The target is an anti-anti-sigma factor from Actinomycetospora: MALVTTSSAHPFGVGSPDDAFVSGLTVAPTQPCRGLVLVRVLGEVDMLTAPRLGDVLDGALRTVADDCAVGRDPIAPAQAPSVVCDLEGVTFFGASGLDVFAAAQQTAAARGVRLVVVAGCRTVRRPFRLTALDRRIMLTDTHPALAHRRAQAEAAR

The starting binder is a nanobody, numbered sequentially along its chain: QVQLQESGGGLVQPGGSLRLSCAASGFTFSEFFMYWVRQAPEKGLEWVSTINPLGDRTYYKDSVKGRFTVSRDNAKNTLYLQMNSLKPEDAAQYYCAREWLWDSPDLYRGQGTQVTVSS

Modelled complex:
């Protein structure tokens, strides 16, 4: 696609025809320690991209729930089993995104996993507030880098 | 508007017991992990206990394990902490909290309730 290759207008791309620009959404899970998955999201969450976000969240929730299964090593007790979804890089967040998070919260609760959404901007916070989803899901503006650094420090005990 | 109100603190002898309560409103209590934290004089906030939304998984600081029991009643939007075999080092202001994320400020906690253990 010609737009992709010349796209100095792509806000975060390096001018490569990689998946990030073609899909309009990048979803990157990492696991800094047992019982914690961080999911970094960049781009637009709409009807076309939301299923990919949903799939990654389901996988993250399963990973964290498995880490806390009976017979496995204990996790750090102060942090509760968690999936932290960093939406700071989201540039559009539509109704399909809200549906994904509502479903993810139901799954998280059923599996005993805490779902945390990180967003400081109105793009994400306003849709959450307008639908009262912020009364069901932890919504915070705490920077994910701080959470990641502290999780690594606790794992190194 | 999120509201948390702790109660049940008081003065007890070493070895005594207290039961703390936390009344919650302004959010869907049954869907949140809930926390007990405490603060002794000249010290920072210290995590004490965590309970999951269903109440079937509980977590404790090692120094209170076996002595304290966290529980919840989702029909009454209430969190509890049963404290047995109290020691002087348990003396603190106790808070319930909706959030305890990796040393992040606790944005949603109550005023607290004082536990004093005479020595």
């Amino acid at each position: 696609m010609a737009l992709v290759t010349t796209s100095s207008a792509h806000p975060f791309g390096v001018g490569s025809p990689d998946d990030a620009f073609v899909s309009g959404l990048t979803v990157a899970p990492t696991q800094p320690c047992r019982g914690l998955v961080l999911v970094r999201v960049l781009g637009e969450v709409d009807m076309l991209t939301a299923p990919r976000l949903g799939d990654v969240l389901d996988g993250a929730l399963r990973t964290v729930a498995d880490d806390c299964a009976v017979g496995r090593d204990p996790i750090a007790p102060a942090q509760a089993p968690s999936v932290v979804c960093d939406l700071e890089g989201v540039t559009f967040f539509g109704a399909s995104g809200l549906d994904v998070f509502a479903a993810a919260q139901q799954t998280a609760a059923a599996r005993g996993v805490r779902l945390v959404v990180v967003a400081g901007c109105r793009t994400v916070r306003r849709p959450f507030r307008l639908t009262a989803l912020d009364r069901r899901i932890m919504l915070t503006d705490t920077h994910p880098a701080l959470a990641h650094r502290r999780a690594q420090a606790e794992a190194a005990r | 508007q999120v509201q948390l109100q702790e109660s049940g603190g008081g003065l007890v002898q070493p070895g005594g017991s207290l039961r703390l309560s936390c009344a919650a409103s302004g959010f869907t209590f049954s869907e949140f992990f809930m926390y007990w934290v405490r603060q002794a004089p000249e010290k920072g906030l210290e995590w004490v206990s965590t309970i999951n939304p269903l109440g079937d998984r509980t977590y404790y600081k090692d120094s209170v394990k076996g002595r304290f029991t966290v529980s919840r009643d989702n029909a009454k939007n209430t969190l509890y902490l049963q404290m047995n075999s109290l020691k002087p080092e348990d003396a603190a202001q106790y808070y319930c909290a909706r959030e305890w994320l990796w040393d992040s400020p606790d944005l949603y906690r109550g005023q607290g309730t004082q536990v004093t253990v005479s020595s």

Every complex here is a computed model, and every binding outcome a prediction, not a measurement.

We begin with methionine in place of Phe33, in the binder's CDR1, where the ring lies against the target's Ala80, Pro81, Gly112, Val113 and Arg114. Predicted binding is greatly reduced. No reliable complex emerges, which suggests that a flexible chain cannot replace a broad ring across this patch.

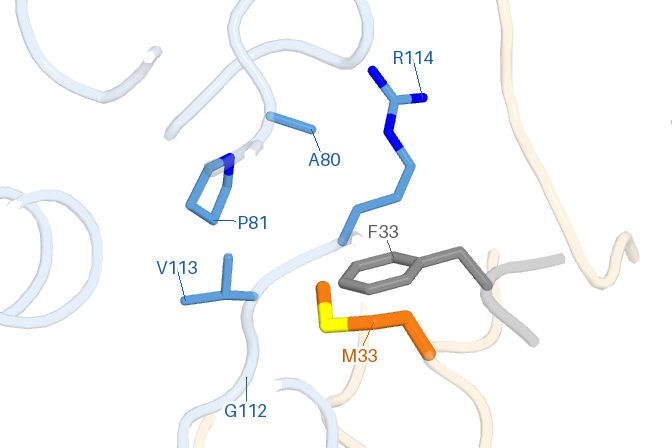
Methionine (orange) in place of Phe33 (gray), with target residues Ala80, Pro81 and Arg114 (blue). In every panel, a dashed line is a polar contact in that particular model; the text follows the consensus of the predictions, so the two can differ.

Next come three CDR3 mutations: leucine in place of Arg98, aspartate in place of Trp102 and glutamine in place of Asp103. Arg98 grazes the target's Met138, Trp102 rests against target Leu36, Gln79, Ala147, Arg150 and Ala151, and Asp103 forms a salt bridge with that arginine. The variant scores far below the start and cannot be placed with confidence. Lost packing and lost charge pairing may both contribute.

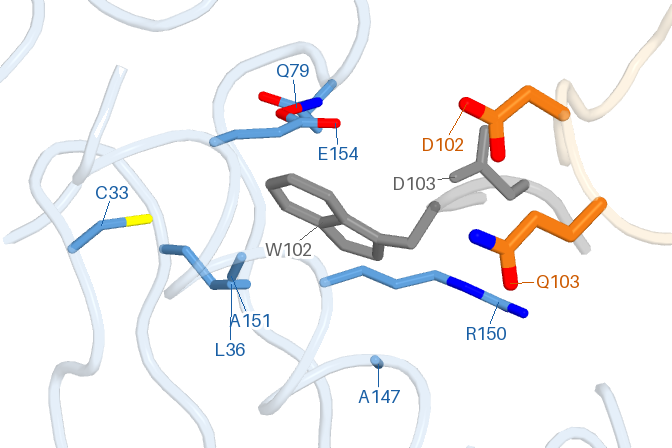
Aspartate and glutamine in place of Trp102 and Asp103, overlaid on the earlier pose near target Leu36 and Arg150.

Now we put methionine in place of Glu31 in CDR1. The glutamate has a backbone hydrogen bond to target Gln105 and lies along target Arg136, forming a salt bridge. This is a much poorer predicted binder, with no dependable pose. Methionine may surrender the bridge without a compensating fit, though we have no contacts to check.

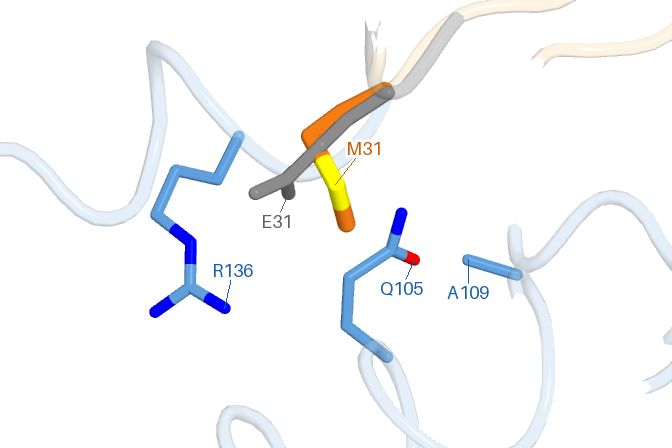
Methionine in place of Glu31, overlaid on the earlier pose near target Gln105 and Arg136.

Consider serine in place of Gly26 and histidine in place of Tyr35, both in CDR1, with glycine in place of Asp103. The first two originally hydrogen-bond to target Arg135 and Arg114 respectively, and the third pairs with target Arg150. The combination is computed to be strongly unfavorable. Its pose is uncertain, perhaps because three polar links are disturbed at once.

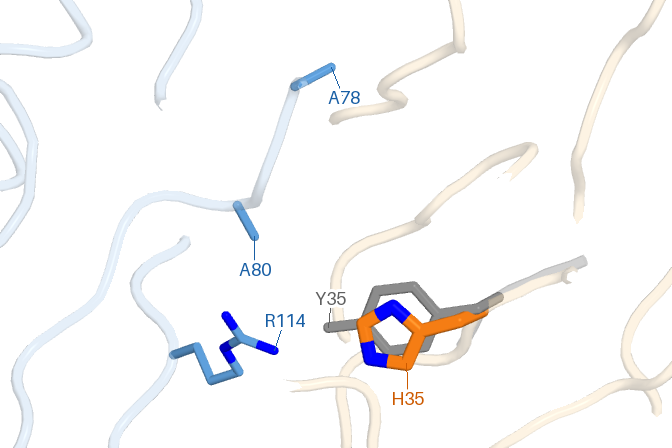
Histidine in place of Tyr35, with target Ala78, Ala80 and Arg114.

What about aspartate in place of Glu31, the partner of target Gln105 and Arg136? Predicted binding is essentially unchanged, so we keep the starting design. Only the salt bridge remains at this position, and the shorter acid apparently manages with that.

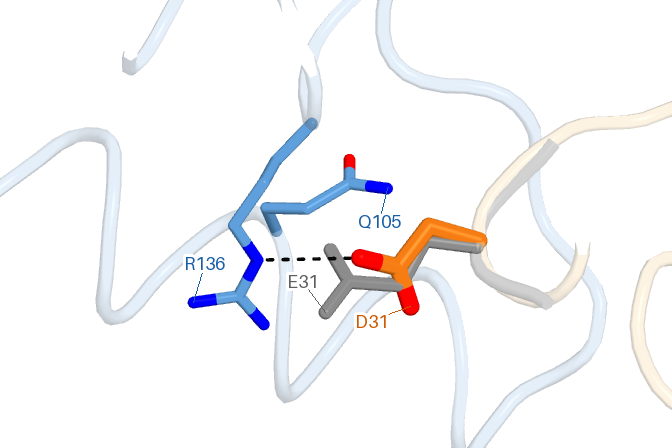
Aspartate in place of Glu31, with target Gln105 and Arg136.

In CDR3, we try valine in place of Trp102, whose rings span the target from Leu36 and Gln79 to Ala151. The variant scores far below the start. It has no convincing pose, probably because valine, although hydrophobic, is too small to cover that surface.

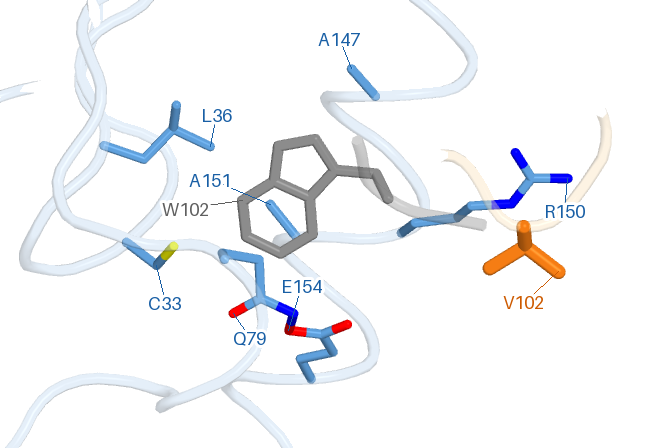
Valine in place of Trp102, overlaid on the earlier pose near target Leu36, Gln79 and Ala151.

Over in CDR2, threonine goes in place of Asn52, which only brushes target Gly112. Predicted binding is improved, and this becomes the best design so far. Thr52 settles against the glycine, whose exposed backbone may suit a compact, branched neighbor. The binder's Pro53 and Leu54 now meet target Ala109 and Ala110, and its Glu99 gains a salt bridge to target Arg114.

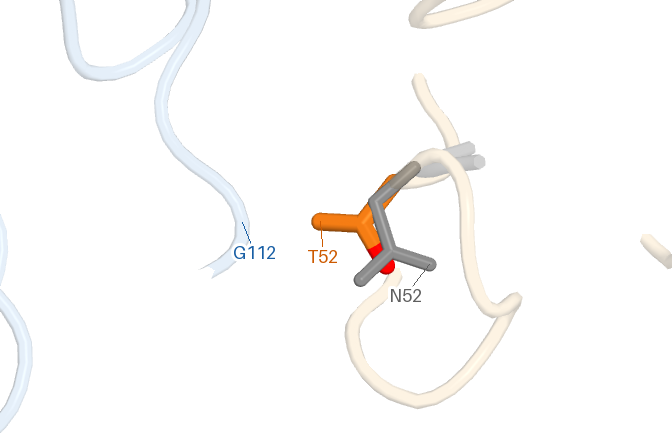
Threonine in place of Asn52, with target Gly112.

Carrying Thr52 forward, we put alanine in place of Pro53, the CDR2 residue against target Ala109. Predicted binding is sharply reduced. Alanine keeps that contact, but the binder loses Glu99's salt bridge and a hydrogen bond from Trp102 to target Gln79. Proline's rigidity may help in this setting, although the local contacts do not explain the drop.

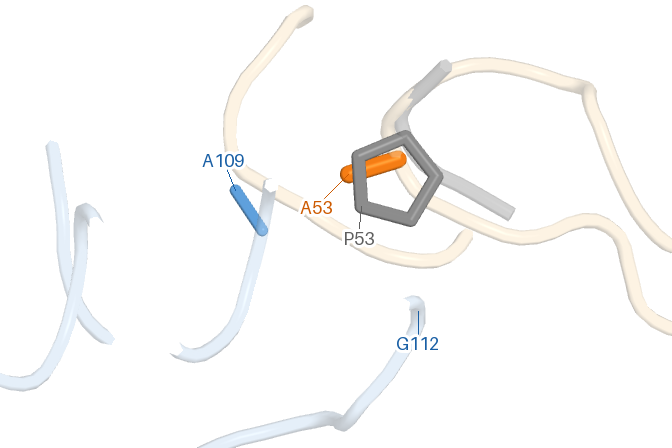
Alanine in place of Pro53, with target Ala109 and Gly112.

Another variant spans all three loops, with aspartate in place of Glu31, phenylalanine in place of Leu54 and tyrosine in place of Trp102. On the target, the glutamate touches Gln105, Ala109 and Arg136, the leucine Ala110, and the tryptophan Gln79, Ala147, Arg150 and Ala151. It scores far below the best design so far. Asp31 keeps the salt bridge and Phe54 moves to target Ala109, but Tyr102 retains only Ala151. That shrunken footprint is a plausible cause, though it is not isolated here.

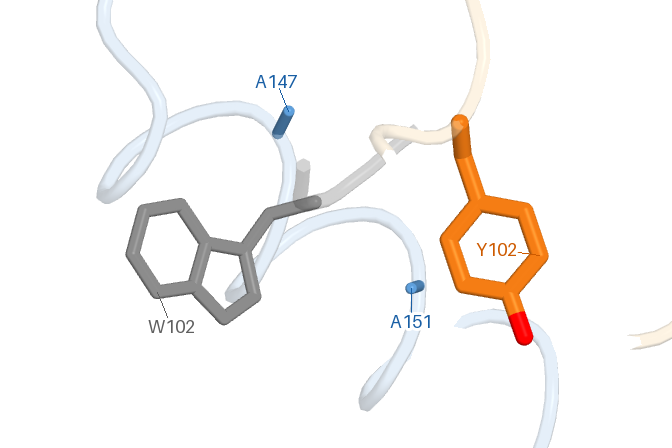
Tyrosine in place of Trp102, with the earlier binder overlaid on the new pose near target Ala147 and Ala151.

Now take proline in place of Gly26 and valine in place of Thr28 in CDR1, with arginine in place of Leu101 in CDR3. Gly26 skims target Arg135, Thr28 hydrogen-bonds twice to that residue's backbone, and Leu101 lightly touches target Arg114, Val116 and Met138. The result is a far poorer predicted binder. Arg101 gains a hydrogen bond to target Thr142, but valine lacks threonine's bonding hydroxyl, the pose shifts, and binder Tyr35 loses its bond to Arg114. The losses seem to outweigh the gain.

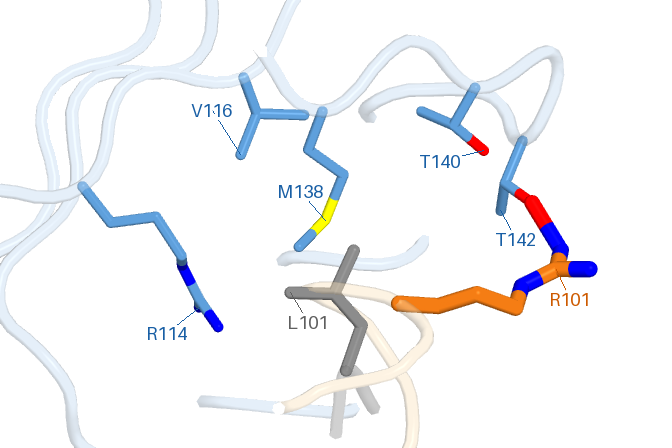
Arginine in place of Leu101, with target Val116, Met138 and Thr142.

Next is leucine in place of Phe32, a CDR1 ring that covers the target from Arg135 through Met138. This is computed to be highly unfavorable, and no trustworthy complex forms. Hydrophobicity alone appears insufficient without the ring's flat face.

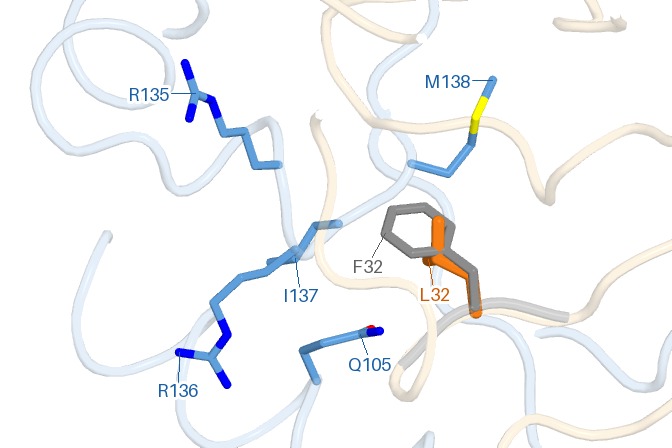
Leucine in place of Phe32, overlaid on the earlier pose near target Arg135 through Met138.

Against the same stretch of target, we try glutamate in place of Phe32. Predicted binding is reduced, though less severely. Glutamate hardly reaches target Arg135 and Arg136, and the binder shifts, gaining contacts with target Gln79 while its Thr28 loses a backbone hydrogen bond. The nearby positive charges may soften the loss of the ring without making up for it.

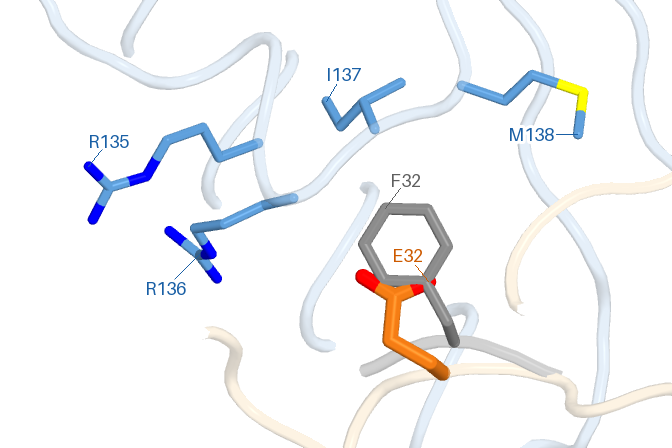
Glutamate in place of Phe32, with target Arg135 through Met138.

We return to aspartate in place of Glu31, now with Thr52 present and the glutamate touching target Gln105, Ala109 and Arg136. The variant scores about level with the best design so far and is not carried forward. The backbone hydrogen bond and the salt bridge at this position survive, so either acid seems adequate.

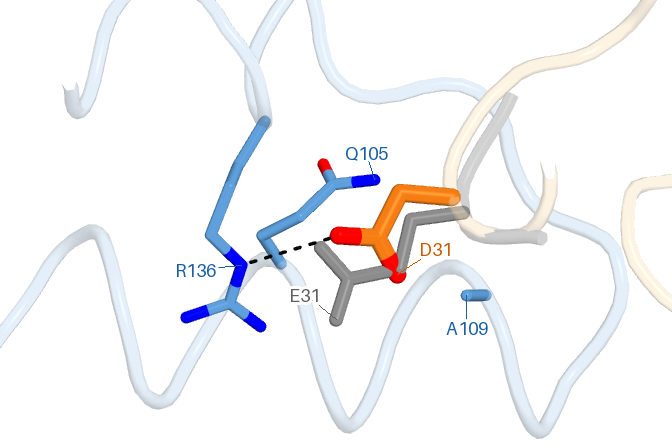
Aspartate in place of Glu31, with target Gln105, Ala109 and Arg136.

Then we have serine in place of Phe33, which still covers target Ala80, Pro81 and Gly112 through Arg114. This is a much poorer predicted binder, and its placement is unresolved. As with methionine, the likely problem is the missing aromatic surface.

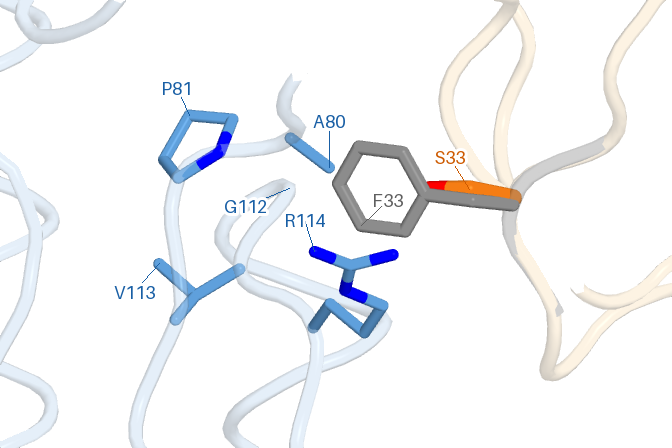
Serine in place of Phe33, overlaid on the earlier pose near target Pro81, Val113 and Arg114.

Back in CDR3, tryptophan goes in place of Asp103, which by now makes only glancing contact with target Arg150. The mutation is computed to be favorable, and joins Thr52 in the best design so far. Trp103 lies against target Val84, Val116, Thr142, His143, Pro144 and Ala147, and hydrogen-bonds to Thr142. A large ring with a polar nitrogen plausibly suits this mixed surface. Elsewhere, binder Trp47 and Thr50 engage target Gln79, while Glu99 gives up its salt bridge.

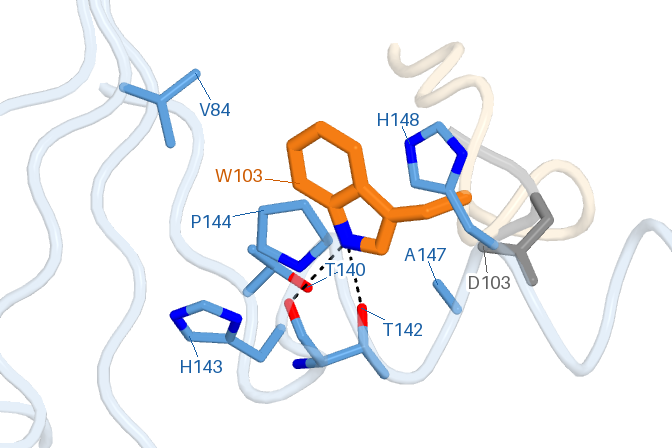
Tryptophan in place of Asp103, with the earlier binder overlaid on the new pose near target Val84, Thr142 and Ala147.

On that design we put leucine in place of Glu31, alanine in place of Pro53 and, in CDR3, aspartate in place of Glu99. The first original contacts target Gln105 and Arg136, the second Ala109, and the third Met138. The variant scores above the best design so far, and we keep all three. Leu31 preserves the backbone hydrogen bond and trades the salt bridge for packing along Gln105 and Arg136, while Ala53 and Asp99 hold the existing contacts. Leucine may fit the nonpolar stems of those target side chains, but no single mutation can take the credit. Notice that Ala53 was costly by itself earlier, so context appears to matter.

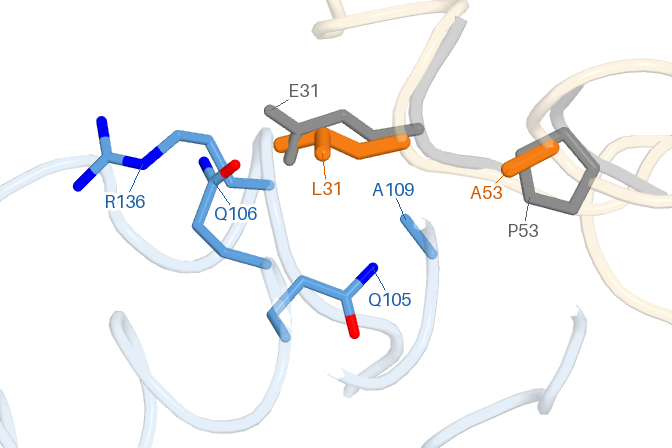
Leucine and alanine in place of Glu31 and Pro53, with target Gln105, Ala109 and Arg136.

Now consider isoleucine in place of Tyr35 in CDR1, with threonine in place of Trp100 and isoleucine in place of Trp102 in CDR3. Tyr35 and the backbone of Trp100 hydrogen-bond to target Arg114, while Trp102 now sits against target Leu36, Pro77 and Ala78. Predicted binding is greatly reduced. The binder shifts, Thr100 meets target Met138, and neither isoleucine finds a lasting contact. Removing three aromatics probably strips away both packing and the hold on Arg114.

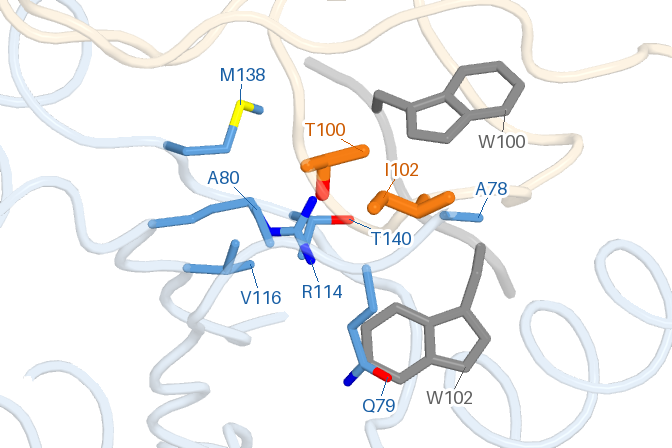
Threonine and isoleucine in place of Trp100 and Trp102, with target Ala78, Arg114 and Met138.

In CDR2, we try tyrosine in place of Ala53, which rests on target Ala109. The variant scores far below the best design so far. Tyrosine adds contacts with target Gly112 and Val113, including a hydrogen bond, but binder Thr52 loses Gly112, and binder Trp47 and Thr50 lose target Gln79. The bulky ring seems to win its contacts by displacing others.

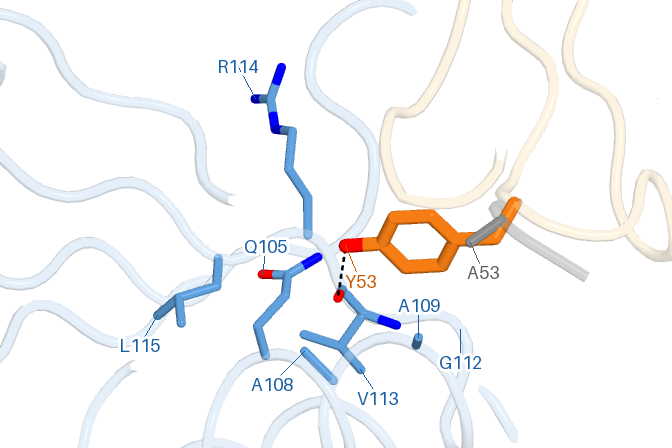
Tyrosine in place of Ala53, with target Ala109, Gly112 and Val113.

The best design overall therefore carries Leu31, Thr52, Ala53, Asp99 and Trp103. It is a far better predicted binder than the start, with a confidently modelled interface.

Here is its sequence: QVQLQESGGGLVQPGGSLRLSCAASGFTFSLFFMYWVRQAPEKGLEWVSTITALGDRTYYKDSVKGRFTVSRDNAKNTLYLQMNSLKPEDAAQYYCARDWLWWSPDLYRGQGTQVTVSS

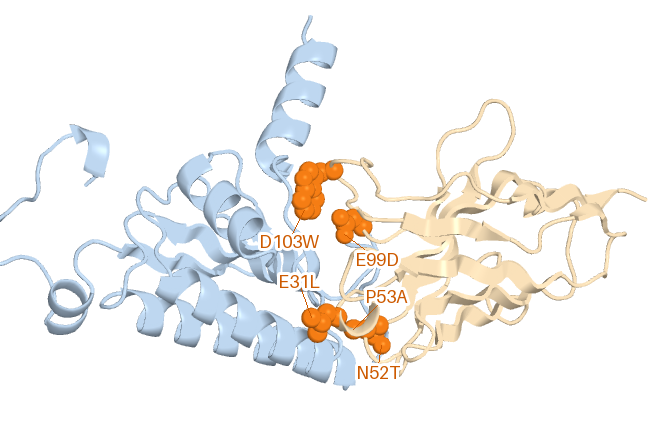
The final complex, with the target pale blue, the binder pale orange and side chains that differ from the start as orange spheres.

So what does this target want? The predictions favor an aromatic core on the binder: Phe32 over target Arg135 through Met138, Phe33 between target Pro81 and Arg114, Trp102 near target Leu36, and Trp103 against target Val84 and Thr142. The preferred models also keep hydrogen bonds from binder Thr28 to target Arg135, and from binder Tyr35 and Trp100 to target Arg114, although those positions change only in combinations.

Around that core, the predictions favor threonine at binder position 52 and a compact residue at 53, proline or, in the right company, alanine. Position 31 accepts either acid, or leucine alongside its companion mutations, but fares badly with methionine. They argue against shrinking the core aromatics, crowding position 53, or adding a hydrogen bond at the price of the surrounding fit.